Nanobody mutations against a Bacteroidota RING-type domain-containing protein

The target was a RING-type domain-containing protein from Bacteroidota: MPKSVEILCPKCDWKPDGRAWWMCTCGHLWNTFETGGRCPACRKQWEETQCPNDGGGCGAISPHLDWYRGLDDWLIEELEQITILSPA

The starting nanobody, numbered sequentially along its chain, was: QVQLQESGGGLVQAGGSLRLSCAASGRTSSIYNMGWFRKAPGKEREFVAAINLNDGSTYYADSVKGRFAFSRDNAKNTVYLQMNSLKPEDTAVYYCVAAELTYYGGREVLNSVYWGQGTQVTVSS

Backbone model:
């Protein structure tokens, strides 16, 4: 079974609810986690993401990639499969 | 923090007019965009209008162009939406939004937007 990556605020574990909480400097409002932090209107890549206060979050600013829990573990398991095929 | 207070909603007959107001208070110096979204029953929240507070540029959804007009009062940190030639399809809860531009460690932050509480606009035929 493939492992899944969960999206949660690194500080308070708030889960994005599918709503558009974030606005790019170009004025586009969207759910940043649908696009990995990239604005679909102007293509700007955002690297720091605020947890929404108004949506029940904590207001903290965290690196966008830190929201993706389990990504490192998934990568380690993939590398371990390659290593198992190597003779000692 | 920023607080947004909408006013000016109500019941109006088709063809009529309303003026919505949104006053921003709190730490407003980093706000660079303000705007309006609306939510009608059975529909997703939709963009209505926005203003860039640096250069005064305004933007409208196609469904409201020519009928709605955005303006502002910089001294009061207040934006207005003049809604003319109202149609039953304009019935919705209208939300004011504001967006900040802030920096952390020299990088721009994608801030969550501030939302007002919403004001009901009902257009009867």
């Amino acid at each position: 079974m493939p492992k899944s990556v969960e999206i949660l605020c690194p500080k308070c574990d708030w889960k994005p609810d599918g709503r558009a909480w974030w606005m790019c400097t170009c004025g586009h409002l969207w759910n940043t986690f649908e696009t990995g932090g990239r604005c679909p209107a102007c293509r700007k890549q955002w690297e720091e993401t605020q947890c929404p206060n108004d949506g029940g979050g904590c207001g903290a600013i965290s690196p966008h990639l830190d929201w993706y829990r389990g990504l490192d573990d998934w990568l380690i398991e993939e590398l371990e499969q390659i290593t198992i095929l190597s003779p000692a | 923090q920023v607080q947004l207070q909408e006013s000016g909603g109500g019941l109006v007959q088709a063809g009529g007019s309303l003026r919505l107001s949104c006053a921003a208070s709190g730490r407003t110096s980093s706000i660079y965009n303000m705007g309006w979204f609306r939510k009608a029953p059975g529909k997703e929240r939709e963009f209505v209008a926005a203003i860039n507070l640096n250069d005064g540029s305004t933007y409208y959804a196609d469904s409201v162009k020519g009928r709605f007009a955005f303006s502002r009062d910089n001294a009061k940190n207040t934006v207005y939406l003049q809604m003319n030639s109202l149609k039953p399809e304009d019935t919705a809860v209208y939300y004011c939004v504001a967006a900040e531009l802030t920096y952390y460690g020299g990088r721009e932050v994608l801030n969550s937007v501030y939302w007002g509480q919403g004001t009901q606009v009902t257009v009867s035929s």

All structures and outcomes were computed rather than measured, so every effect on binding is a prediction.

The first candidate carried the nanobody mutations p.Asn33Ile and p.Arg107Glu, and predicted binding was much weaker. In the parent sequence, Asn33 in CDR1 lay against target Met23, and Arg107 in CDR3 formed a salt bridge with target Glu48. The candidate could not be placed reliably, perhaps partly because Glu107 would repel that glutamate.

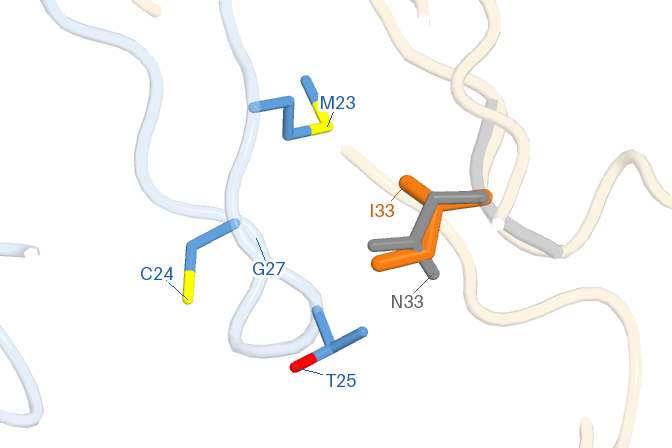
Mutation p.Asn33Ile is overlaid on the parent pose near target Met23 and Thr25, with the old side chain gray, the new orange and target residues blue. Each close-up shows one of several predicted models, with close polar atoms joined by dashes; the description keeps to bonds found in a majority of the models.

With p.Tyr32Leu and p.Asn111Arg, the modelled interface deteriorated. Tyr32 in CDR1 had hydrogen-bonded to the backbone of target Cys24 and Thr25, whereas leucine, lacking a polar group, only grazed Thr25. Arg111 in CDR3 preserved the contact with target Gln50, making position 32 the likelier cause.

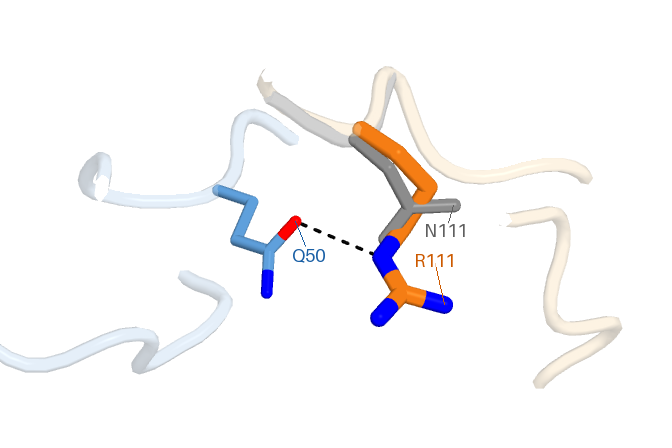
Mutation p.Asn111Arg is shown beside target Gln50.

Pairing p.Ala99Leu with p.Val113Asn in CDR3 gave far lower predicted affinity. Both original residues had touched target Met23, and Val113 also met target Trp21 and Leu29. No dependable pose emerged; leucine may have crowded this nonpolar patch, and a polar amide would suit it poorly.

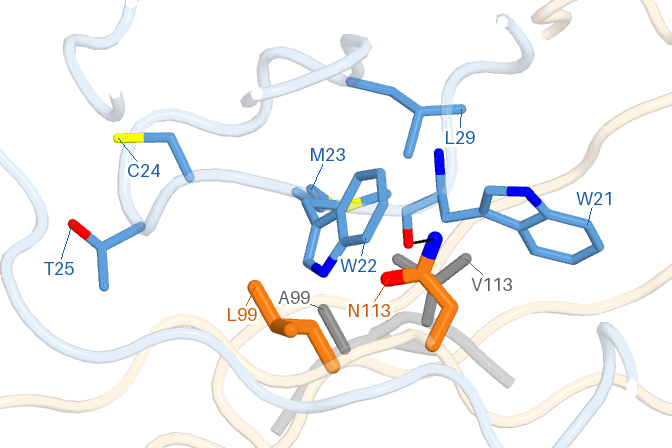
Mutations p.Val113Asn and p.Ala99Leu appear with target Trp21, Met23 and Leu29.

Predicted binding was much weaker with p.Asn33Ala, p.Tyr104Asp and p.Arg107Tyr. The binding mode was uncertain. Tyr107 could not reproduce the salt bridge to target Glu48, and Asp104 put a probably unfavorable negative charge where the CDR3 tyrosine had skimmed that same glutamate.

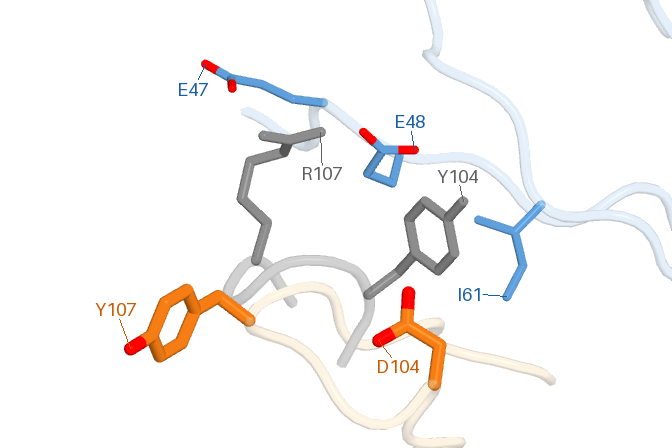
Mutations p.Arg107Tyr and p.Tyr104Asp are overlaid on the parent pose near target Glu47, Glu48 and Ile61.

After p.Asn33Ser and p.Leu110Ile, the modelled interface deteriorated sharply. Leu110 in CDR3 had nestled among target Trp22, Trp30, Thr32 and Trp46, its backbone hydrogen-bonded to target Glu48 and Gln50. Isoleucine branches nearer the backbone and may have fitted badly, but the pose was unresolved and Ser33 could also have contributed.

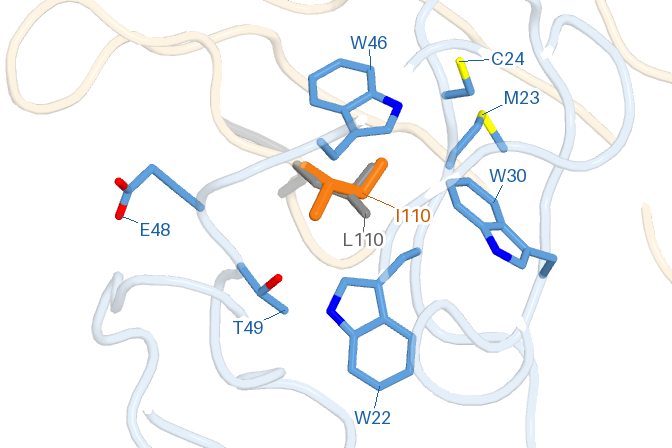
Mutation p.Leu110Ile is shown with target Trp22, Trp30 and Trp46.

The candidate with p.Asn33Leu and p.Tyr104Arg had far lower predicted affinity. Asn33 had rested on target Met23, while Tyr104 only brushed target Glu48 and Ile61. With no trustworthy new pose, those modest contacts did not explain so large a loss.

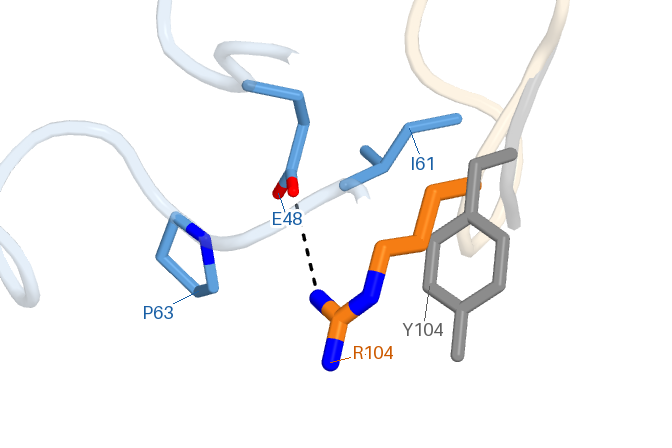
Mutation p.Tyr104Arg appears with target Glu48, Ile61 and Pro63.

Together, p.Tyr32Asp, p.Tyr104Leu and p.Leu110Phe made predicted binding much weaker. The complex was poorly defined. Phenylalanine may have been too bulky for the target's tryptophan pocket, and aspartate too short to reach the target backbone as Tyr32 had.

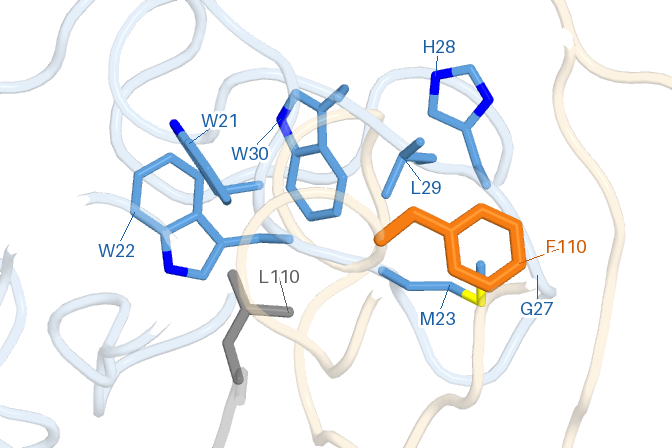
Mutation p.Leu110Phe is overlaid on the parent pose near target Trp22 and Trp30.

Predicted affinity was far lower with p.Tyr32Arg, p.Tyr104Arg and p.Ser112Lys. Ser112 in CDR3 had sat against target Pro52, its backbone bonded to target Gln50. A long lysine may not have fitted there, although no reliable structure was available to separate the mutations' effects.

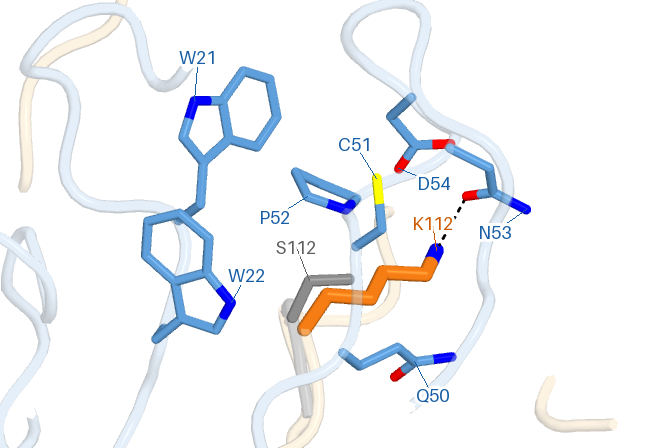
Mutation p.Ser112Lys is shown near target Gln50 and Pro52.

The modelled interface deteriorated greatly with p.Tyr32His, p.Glu108Asp and p.Val109Ile. In CDR3, Glu108 had formed a salt bridge with target Lys44 and leaned on target Trp46, while Val109 touched target Ile61. These fairly conservative changes left the placement uncertain, suggesting that side-chain length and shape mattered.

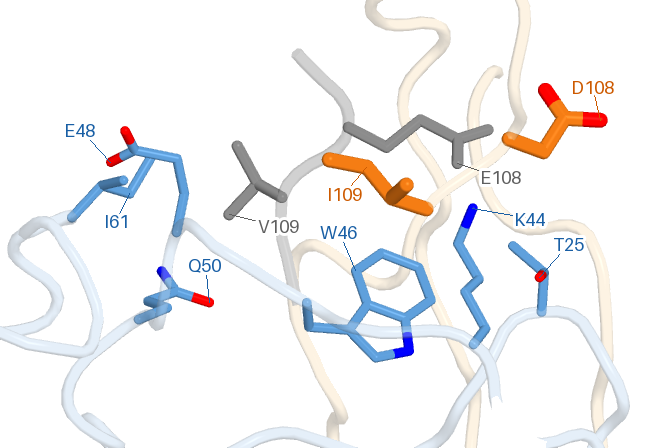
Mutations p.Glu108Asp and p.Val109Ile are overlaid on the parent pose near target Lys44, Trp46 and Ile61.

Combining p.Tyr32Asn, p.Asn111Met and p.Ser112Ile gave much weaker predicted binding. The original residues had engaged target Cys24, Thr25, Gln50 and Pro52, but the new contacts could not be established. The shorter reach of Asn32 or the branched bulk of Ile112 may have been responsible.

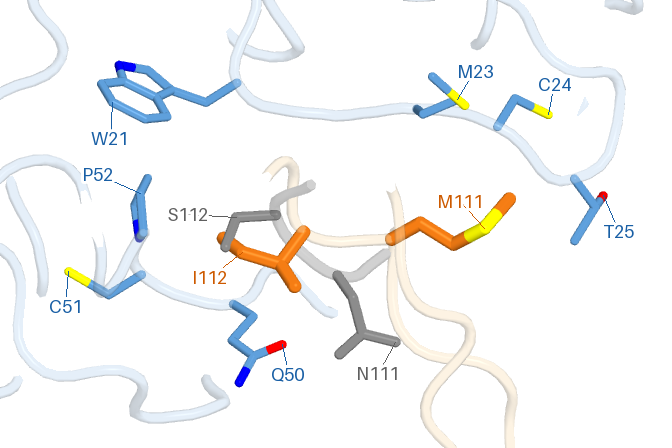
Mutations p.Ser112Ile and p.Asn111Met appear with target Met23, Gln50 and Pro52.

With p.Tyr32Arg and p.Asn111Thr, predicted affinity was higher, and this candidate replaced the starting nanobody as the parent sequence. Arg32 hydrogen-bonded to the backbone of target Met23 and Cys24, and nanobody Asn33 gained a bond to the backbone of target Thr25. Thr111 touched target Gln50 more lightly than asparagine had. Arginine suits exposed carbonyl oxygens, so CDR1 plausibly contributed, though neither mutation was tested alone.

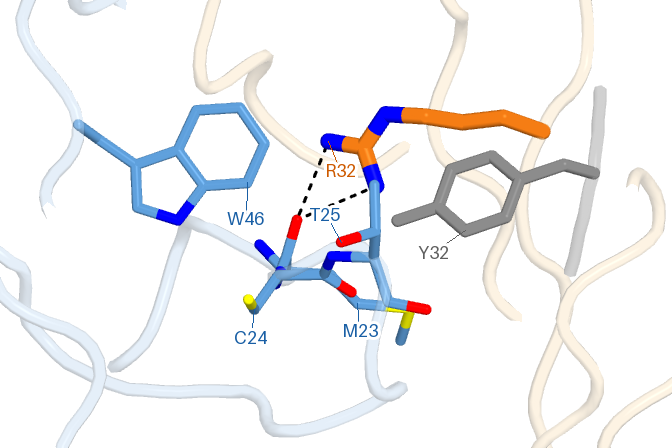
Mutation p.Tyr32Arg is shown with target Met23, Cys24 and Thr25.

The modelled interface improved with p.Thr102Met, p.Tyr104Arg and p.Ser112Pro in CDR3, and all were carried forward. Met102 met target Gln50 and Ile61, where threonine had only grazed Ile61. Arg104 kept the tyrosine's contacts, reached target Pro63 and formed a salt bridge with target Glu48. Pro112 gave up serine's hydrogen bonds but fitted against target Trp22, Gln50 and Pro52, while nanobody Thr111 gained a backbone bond to target Met23. Charge pairing and a stiffer loop may both have helped.

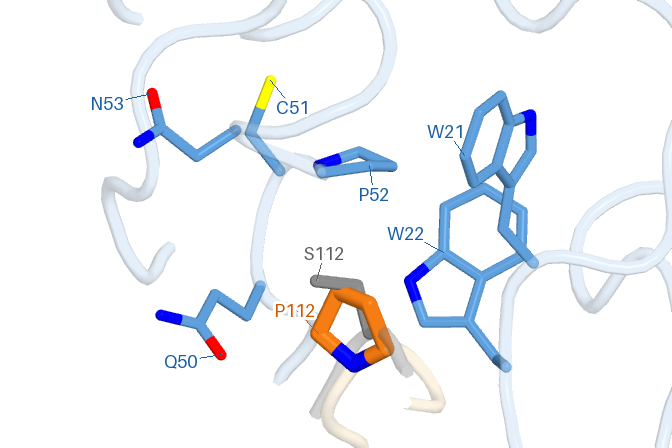
Mutation p.Ser112Pro appears with target Trp22, Gln50 and Pro52.

Introducing p.Leu110Gly and p.Pro112Lys made predicted binding much weaker. No convincing pose was found. Glycine would leave the target's tryptophan pocket empty, and lysine would remove the compact ring that had rested against target Trp22 and Pro52.

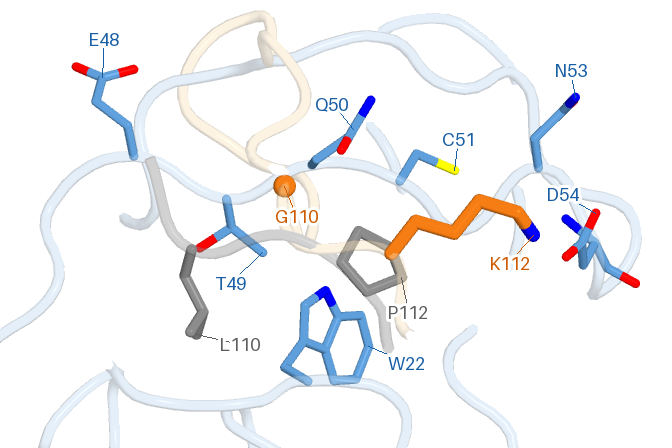
Mutations p.Leu110Gly and p.Pro112Lys are overlaid on the parent pose near target Trp22, Glu48 and Gln50.

For p.Val97Lys with p.Pro112Arg, predicted affinity was far lower. Val97, at the base of CDR3, had contacted target Met23. Both mutations put long, charged side chains at compact nonpolar contacts, which may explain why the nanobody had no clear placement.

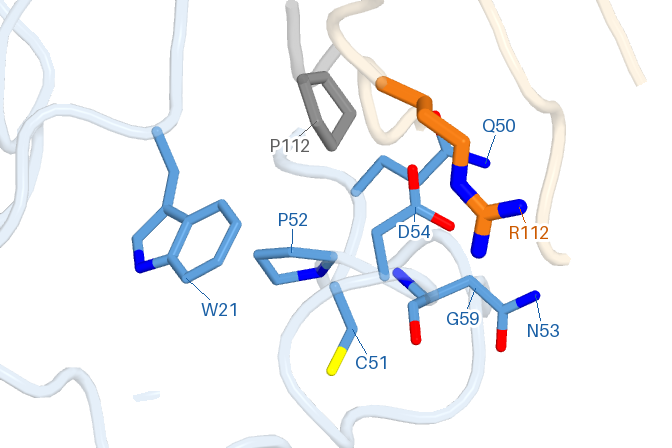
Mutation p.Pro112Arg is overlaid on the parent pose near target Gln50 and Pro52.

Under p.Tyr59Ile, p.Glu108Leu and p.Leu110Glu, the modelled interface deteriorated severely. Ile59 in CDR2 lost the tyrosine's contact with target Cys26, and Leu108 still touched target Trp46 but lacked the salt bridge to target Lys44. Glu110 lost leucine's snug contacts and backbone bonds, consistent with the cost of burying a charge among tryptophans.

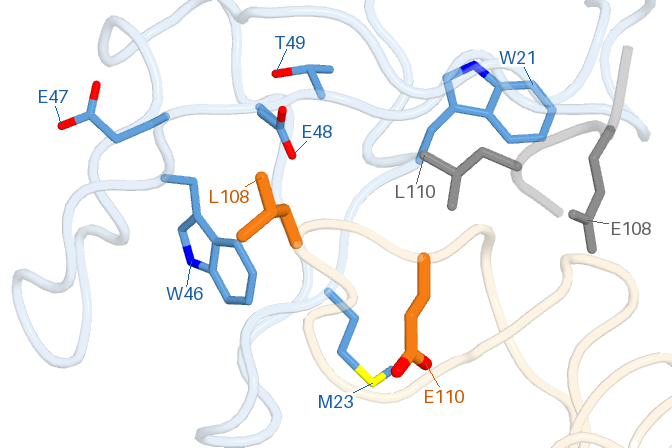
Mutations p.Leu110Glu and p.Glu108Leu appear near target Trp21, Met23 and Trp46, with the parent overlaid on the new pose.

The candidate carrying p.Arg104Trp, p.Val109Pro and p.Leu110Val showed much weaker predicted binding. Its pose was unresolved. Tryptophan could not keep the salt bridge to target Glu48, proline may have distorted the loop beside target Ile61, and valine may have underfilled the pocket.

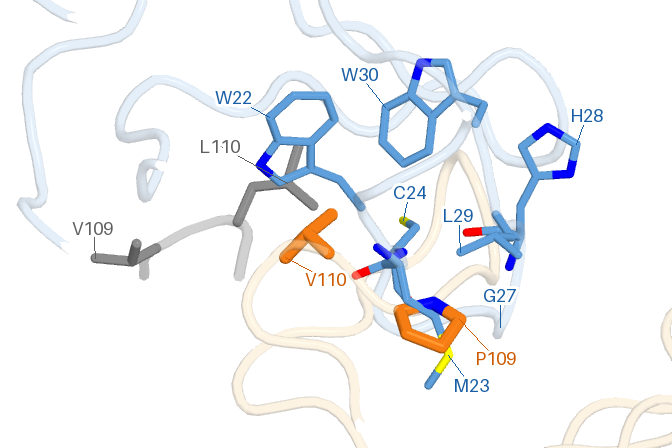
Mutations p.Leu110Val and p.Val109Pro are overlaid on the parent pose near target Trp22 and Trp30.

Predicted affinity was lower with p.Arg32Tyr and p.Arg104Lys. Tyr32 recovered its original hydrogen bonds, but nanobody Asn33 lost its hold on target Thr25. Lys104 bonded to the backbone of target Ile61 and no longer engaged target Glu48 or Pro63, suggesting that positive charge alone was insufficient there.

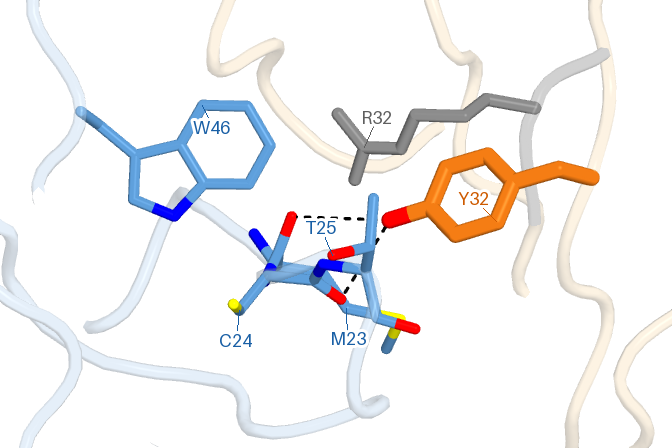
Mutation p.Arg32Tyr is shown with target Met23, Cys24 and Thr25.

In CDR2, p.Ala50Gly and p.Tyr59Arg made predicted binding stronger, and both entered the parent sequence. Arg59 hydrogen-bonded to the backbone of target Cys26, a residue that tyrosine had only rested against, while Gly50 shed alanine's marginal contacts. Nanobody Arg32 and Asn52 regained bonds to the backbone of target Cys24 and Thr25, respectively. These gains apparently outweighed contacts lost by nanobody Val97 and Met102.

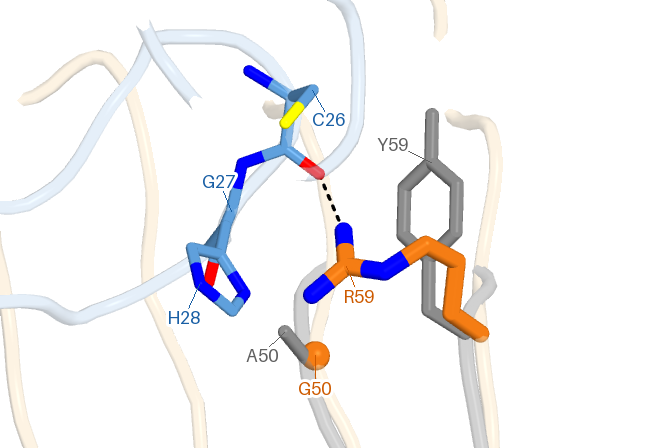
Mutations p.Tyr59Arg and p.Ala50Gly appear near target Cys26 and Gly27, with the parent overlaid on the new pose.

With p.Asn33Ile and p.Leu110Val, the modelled interface deteriorated. Ile33 lost the hydrogen bond to target Thr25, and neighboring nanobody Arg32 lost its contacts too. Val110 stayed in the pocket with its backbone bonds intact, trading target Thr32 for Thr49, so the disruption of CDR1 may have mattered more.

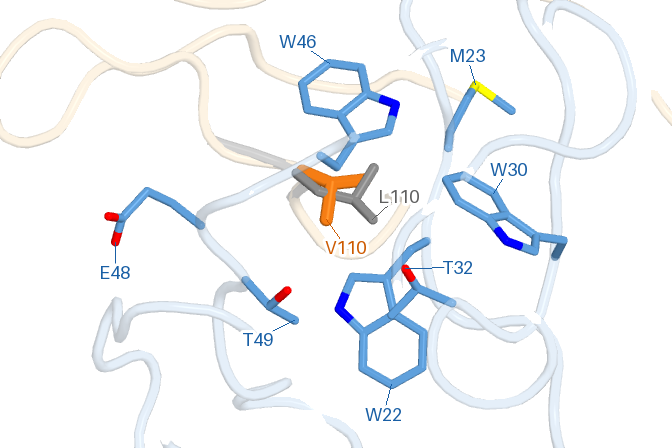
Mutation p.Leu110Val is shown with target Trp22, Trp30, Thr32, Trp46 and Thr49.

The best candidate overall combined p.Tyr32Arg, p.Ala50Gly, p.Tyr59Arg, p.Thr102Met, p.Tyr104Arg, p.Asn111Thr and p.Ser112Pro. It had a confidently modelled interface and far higher predicted affinity than the starting nanobody. Its sequence was: QVQLQESGGGLVQAGGSLRLSCAASGRTSSIRNMGWFRKAPGKEREFVAGINLNDGSTRYADSVKGRFAFSRDNAKNTVYLQMNSLKPEDTAVYYCVAAELMYRGGREVLTPVYWGQGTQVTVSS

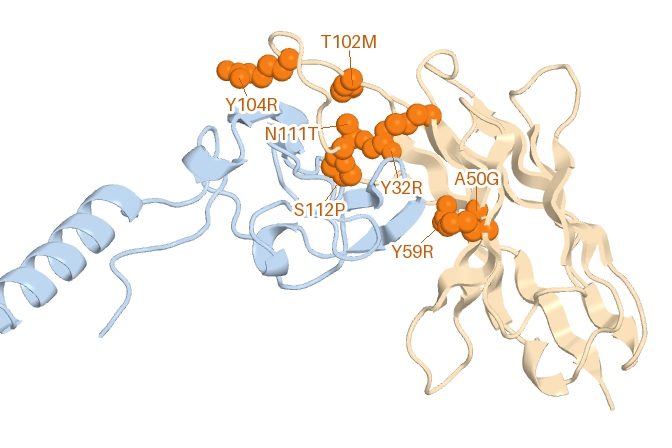
The final complex shows the target in pale blue and the nanobody in pale orange, with side chains that differ from the start as orange spheres.

The predictions favored a CDR3 anchored by Leu110 among target Trp22, Trp30 and Trp46, with backbone hydrogen bonds from nanobody positions 110, 111 and 113. Compact nonpolar side chains suited nanobody positions 99, 109, 112 and 113, including proline at 112, while framework Phe37 and Trp115 covered target Leu29. Around this core, the models preferred complementary charges: nanobody Arg104 and Arg107 at target Glu48, and nanobody Glu108 at target Lys44. The target backbone from Met23 to Cys26 was best matched by hydrogen-bonding side chains, namely nanobody Arg32, Asn33, Asn52 and Arg59.

The predictions disfavored replacing nanobody Leu110 or Asn33, placing acidic residues near target Glu48, and putting long, charged side chains at nanobody position 112. Because every candidate combined mutations, each preference for a single position remained an inference.